Client: The target is L-2-amino-thiazoline-4-carboxylic acid hydrolase from Eubacteriales: MKTIYDVPIILRREIEALMVKPFIDAFEKELGHEKTYEIVKKVIYDIAFKEGQEYAELFGRNDLQAIRMQMEPWSSNGALNLAWSGDGKKHLCEDVLECQYVAMYERIGMKDLGAVLSCGRDEPFYKGMNSKIKMTRTRTLMEDGKCCDFVFDLEE

My starting design is a 67-residue minibinder: QLEELRELASPEDFEAFREGAARFGRRAERIAAAGASESELARLLEDFMRFLHENPAIKGATGRERQ

Where does it sit?

Consultant: Its third helix lies along a helical surface of the target that includes M19, V20, F23, F27, I39 and V43. Its first helix meets target L11 and I15, and its tail reaches target Y5. The structures are computed, and every effect on binding comes from a calculated assessment of the interface rather than a measurement.

Client: What does G to Q at position 25 do? The glycine, in helix 2, only grazes target F23.

Consultant: Predicted binding is unchanged, so the starting design remains the current lead. Glutamine also just brushes F23, apparently adding little useful surface.

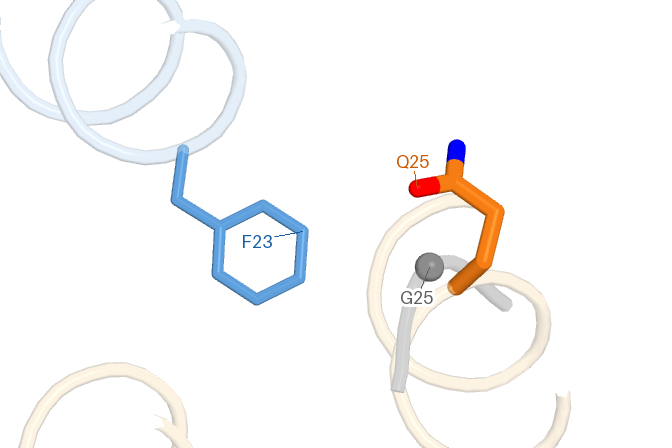
G to Q at position 25 beside target F23, with the old side chain gray, the new one orange and target residues blue. Throughout, dashed lines are the polar contacts of just the one model drawn; some don't hold up in repeat predictions, and the text doesn't count them.

Client: And A to K at position 61, where the tail's alanine rests on target Y5?

Consultant: The calculation has no preference, and alanine stays. Lysine finds no lasting partner, the binder shifts, and its I58 leaves target I15.

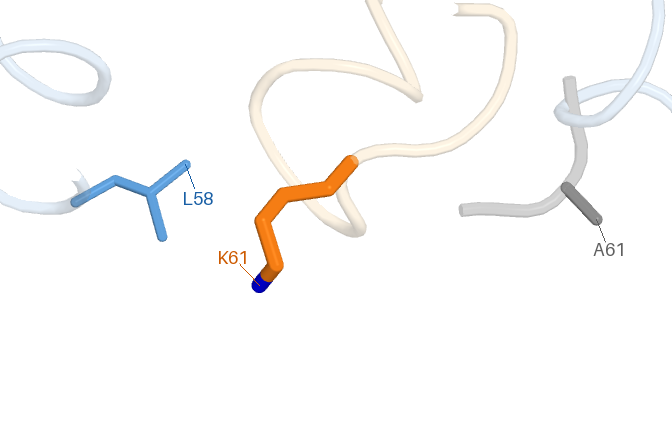
A to K at position 61 with target L58, the old binder overlaid on the new pose.

Client: Suppose we combine A to L at position 28, E to Y at position 38 and H to N at position 53. Binder A28 skims target F23, binder E38 forms a salt bridge with target K35, and H53 lightly touches target R12 and E51.

Consultant: That candidate is predicted to weaken binding and is dropped. It cannot be placed reliably on the target, so contacts cannot tell us which substitution is responsible.

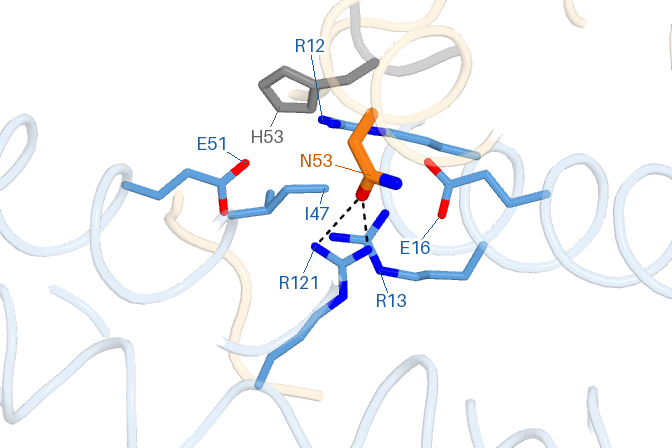
H to N at position 53, with target R12, E16, I47, E51 and R121.

Client: What about the same substitutions at 38 and 53, but with A to L at position 32? That alanine has no consistent contact.

Consultant: Expected affinity is about level with the current lead, so none is kept. Y38 lies against target L31, K35 and I39. N53 touches target I47 and hydrogen-bonds with R121 and, through backbone, R12. L32 finds no partner. The added contacts bring no evident net benefit.

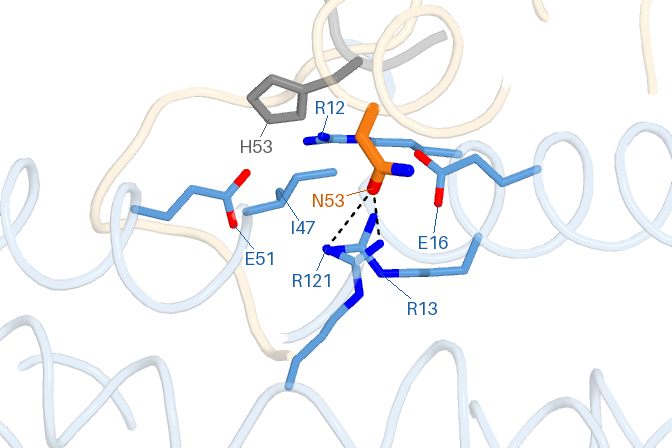
H to N at position 53 in this combination, with target R12, I47 and R121.

Client: How does R to E at position 66 fare? The arginine leans on target Y5.

Consultant: It makes little predicted difference and is left out. Glutamate lets go of Y5, and binder I58 loses target I15, suggesting that neither contact is decisive here.

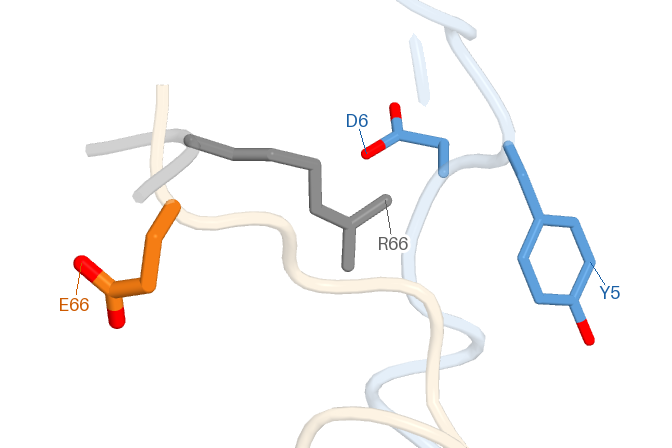
R to E at position 66, near target Y5 and D6.

Client: And A to S at position 9, a loop residue with no stable hold on the target?

Consultant: The calculation rates them alike, and A9 stays. Serine's hydroxyl gains no steady target partner.

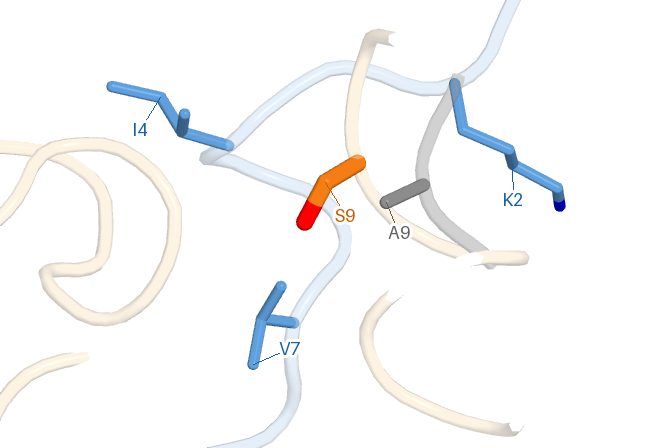
A to S at position 9, with target K2, I4 and V7.

Client: Consider S to P at position 10, L to F at position 45 and I to M at position 58. S10 has no regular contact, L45 in helix 3 touches target I39 and V40, and I58 in the tail meets target R12 and I15.

Consultant: This candidate is predicted to strengthen binding and becomes the current lead, with all three carried forward. The binder shifts, and F45 nestles among target V20, I24, F27, V40 and V43. P10 meets target T3 and Y5, while M58 keeps isoleucine's partners and adds a backbone hydrogen bond to R12. Binder A9 and P56 also engage Y5. The aromatic ring plausibly fills the hydrophobic patch better, but this comparison cannot divide the credit.

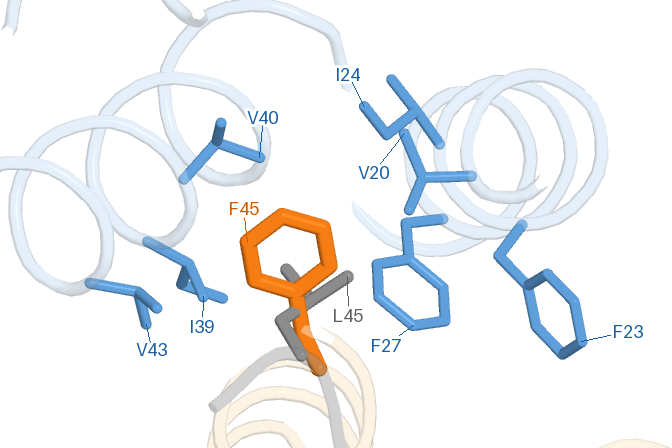
L to F at position 45, among target V20, F23, I24, F27, I39, V40 and V43.

Client: What of L to Y at position 52, R to K at position 64 and E to D at position 65? L52 sits against target E16, and the other two lack steady contacts.

Consultant: The set is disfavored by the calculation and discarded. Y52 touches target I15, E16 and M19 and hydrogen-bonds to the backbone of R12 and E16, while D65 makes a salt bridge with R12. However, binder F45 loses target I24. The new polar bonds may not repay the cost of shedding water or disturbing packing, though no single substitution can be blamed.

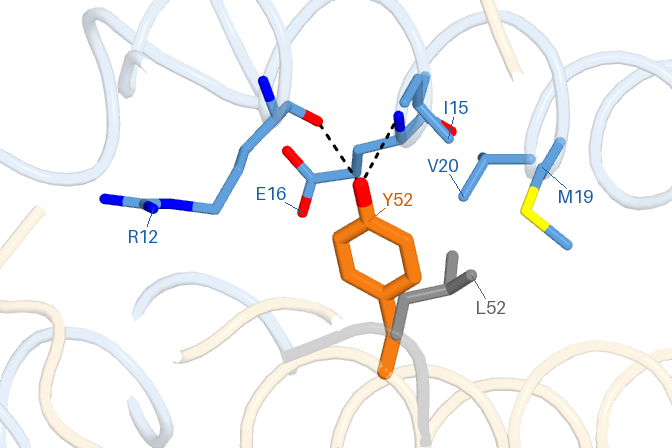
L to Y at position 52, with target R12, I15, E16, M19 and V20.

Client: And A to L at position 28 alone? In the current lead, that alanine rests on target F23.

Consultant: It is expected to enhance affinity and joins the current lead. Leucine spans target F23 and A26, and binder E38 gains target L31. The longer side chain probably covers more hydrophobic surface. Since it also appears in the earlier disfavored combination, its value seems to depend on the pose or accompanying residues.

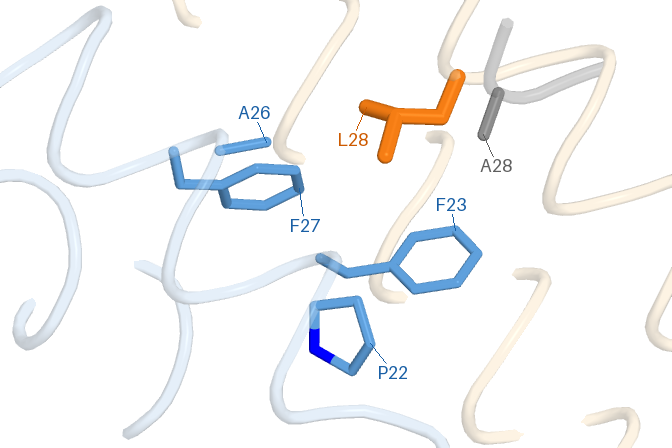
A to L at position 28, beside target P22, F23, A26 and F27.

Client: Does R to E at position 64 matter? The arginine has no persistent target partner.

Consultant: Modelled binding hardly moves, so R64 remains. Glutamate has no partner either, which may be why reversing the charge is tolerated.

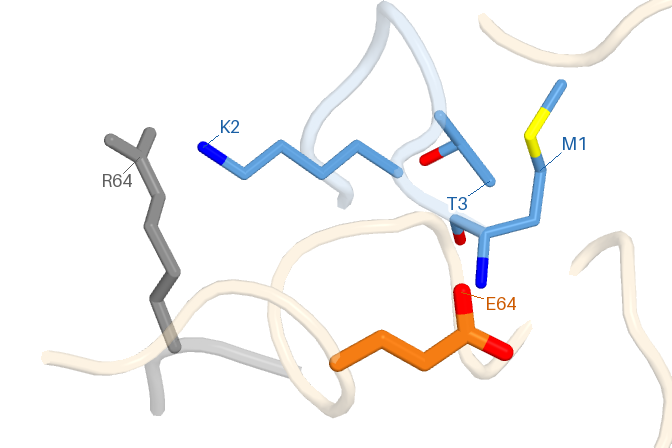
R to E at position 64 with target M1, K2 and T3, the old binder overlaid on the new pose.

Client: Take P to V at position 10, A to R at position 61 and R to H at position 64. P10 touches target Y5, A61 touches target I4 and pairs backbones with Y5, and R64 is unengaged.

Consultant: The prediction is a tie, and the current lead stands. V10 and H64 make no steady contact, and R61 forms a backbone hydrogen bond to target D6. Backbone bonds to Y5 and R12 disappear, while binder L8 and R66 pick up target V7 and I4, respectively. The loops seem to trade one arrangement for a comparable one.

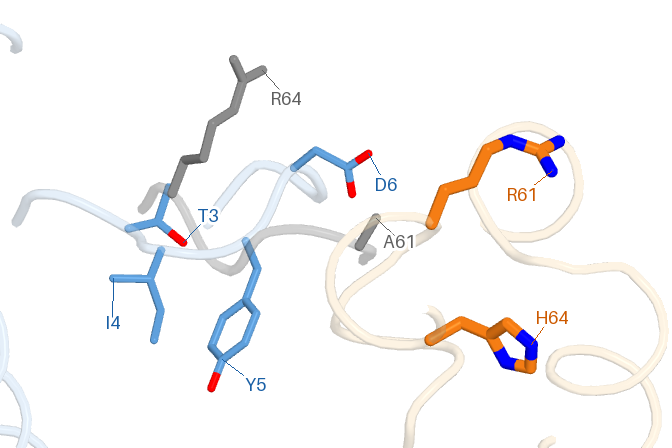
A to R at position 61 and R to H at position 64, with target T3, I4, Y5 and D6.

Client: What about E to Q at position 4, where helix 1 meets target L11?

Consultant: No change in affinity is expected, and E4 stays. Glutamine touches L11 too, so that contact probably does not need the charge.

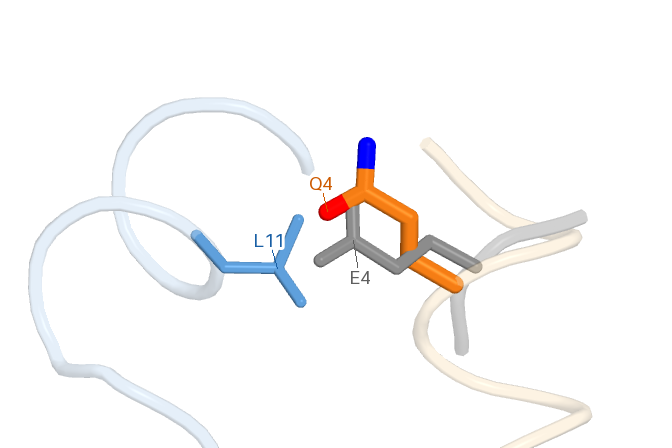
E to Q at position 4, beside target L11.

Client: And E to Y at position 38 alone? This glutamate in helix 3 touches target L31 and K35, with a salt bridge to the lysine.

Consultant: Tyrosine is favored by the calculation and enters the current lead. It lies against target L31, K35 and I39 and hydrogen-bonds to the target's own E38. Nearby, binder A36, L44 and F45 gain target E30, F27 and I39, respectively, although binder Q1 and A9 lose contacts. A broad ring with a polar tip appears to suit this spot better than a salt bridge.

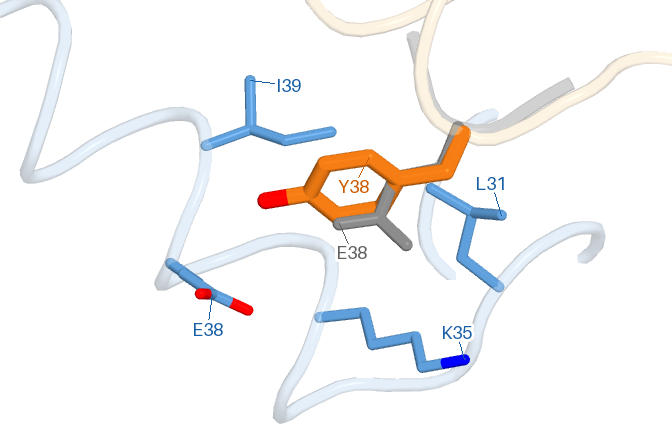
E to Y at binder position 38, with target L31, K35, E38 and I39.

Client: How about E to Q at position 54, which has no firm contact with the target?

Consultant: The computed effect is negligible, so it is not adopted. Glutamine likewise stays unengaged.

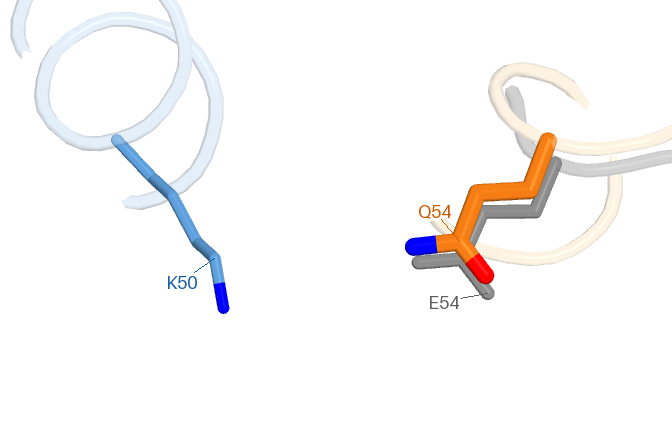
E to Q at position 54, with target K50.

Client: What happens with F to L at position 45? The ring currently touches target V20, F27, I39, V40 and V43.

Consultant: That is expected to reduce affinity sharply, so F45 stays. Leucine keeps F27 and I39 but loses V20, V40 and V43, and binder A36 and L41 come away from target E30. This substitution isolates position 45 and suggests that hydrophobicity alone is insufficient: the ring's size and shape probably fill the patch and seat the helix.

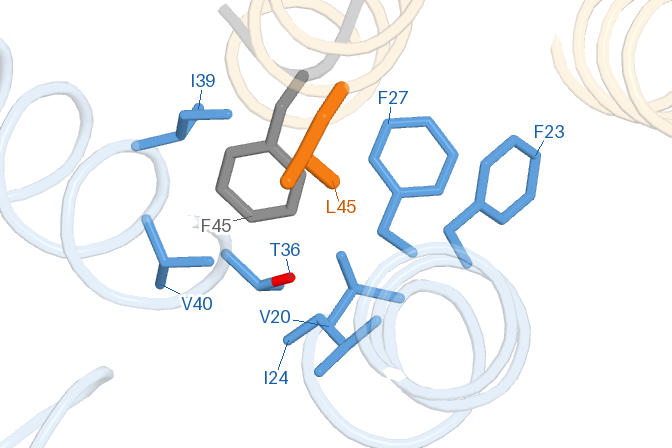
F to L at position 45, among target V20, F23, I24, F27, I39 and V40.

Client: And A to L at position 32 by itself? This alanine in helix 2 now just reaches target E30.

Consultant: It is predicted to strengthen binding and is kept. Leucine settles against E30, presumably along the nonpolar stretch of that side chain. Binder Q1 regains target E14, while L28 loses target F27. L32 has no partner in the earlier combination, so it probably helps only when helix 2 sits close enough.

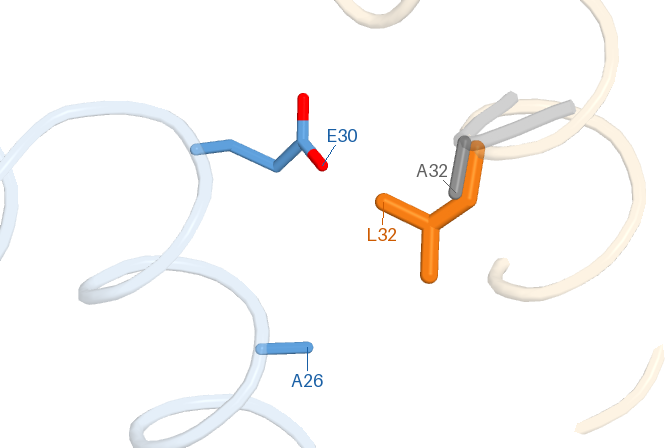
A to L at position 32, beside target A26 and E30.

Client: Which design comes out best overall?

Consultant: The one carrying P10, L28, L32, Y38, F45 and M58: QLEELRELAPPEDFEAFREGAARFGRRLERILAAGASYSELARLFEDFMRFLHENPAMKGATGRERQ

It is predicted to bind far more strongly than the start, and its interface is modelled with confidence.

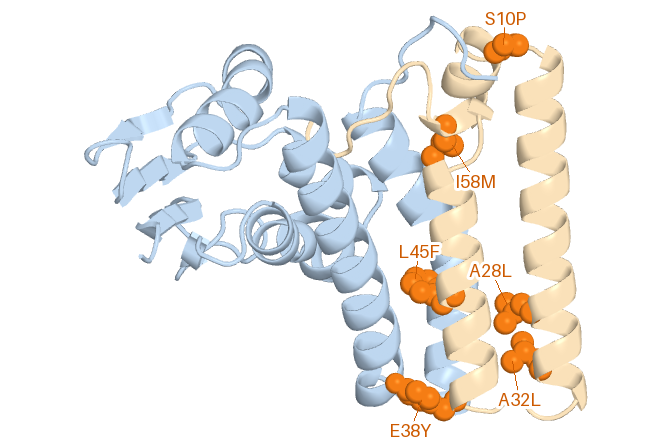
The whole final complex, with the target pale blue, the binder pale orange and side chains that differ from the start as orange spheres.

Client: So what does this target want from a binder?

Consultant: The predictions favor broad hydrophobic packing on its helices. The clearest preference is phenylalanine at binder position 45, reaching target V20, F27, V40 and V43. Binder L41, L44, F48, M49 and L52 line the same face, though their individual contributions are untested. At the rim, the predictions favor tyrosine at 38 and, once the pose suits them, leucines at 28 and 32 against target F23, A26 and E30. P10 and M58 contact target Y5 and the R12 region, but their benefit is never isolated.

The calculation argues against shrinking F45 to leucine, and against the combination containing tyrosine at 52. Charge changes at 4, 54, 64 and 66 offer no predicted gain, and extra hydrogen bonds or salt bridges do not by themselves signal a better design.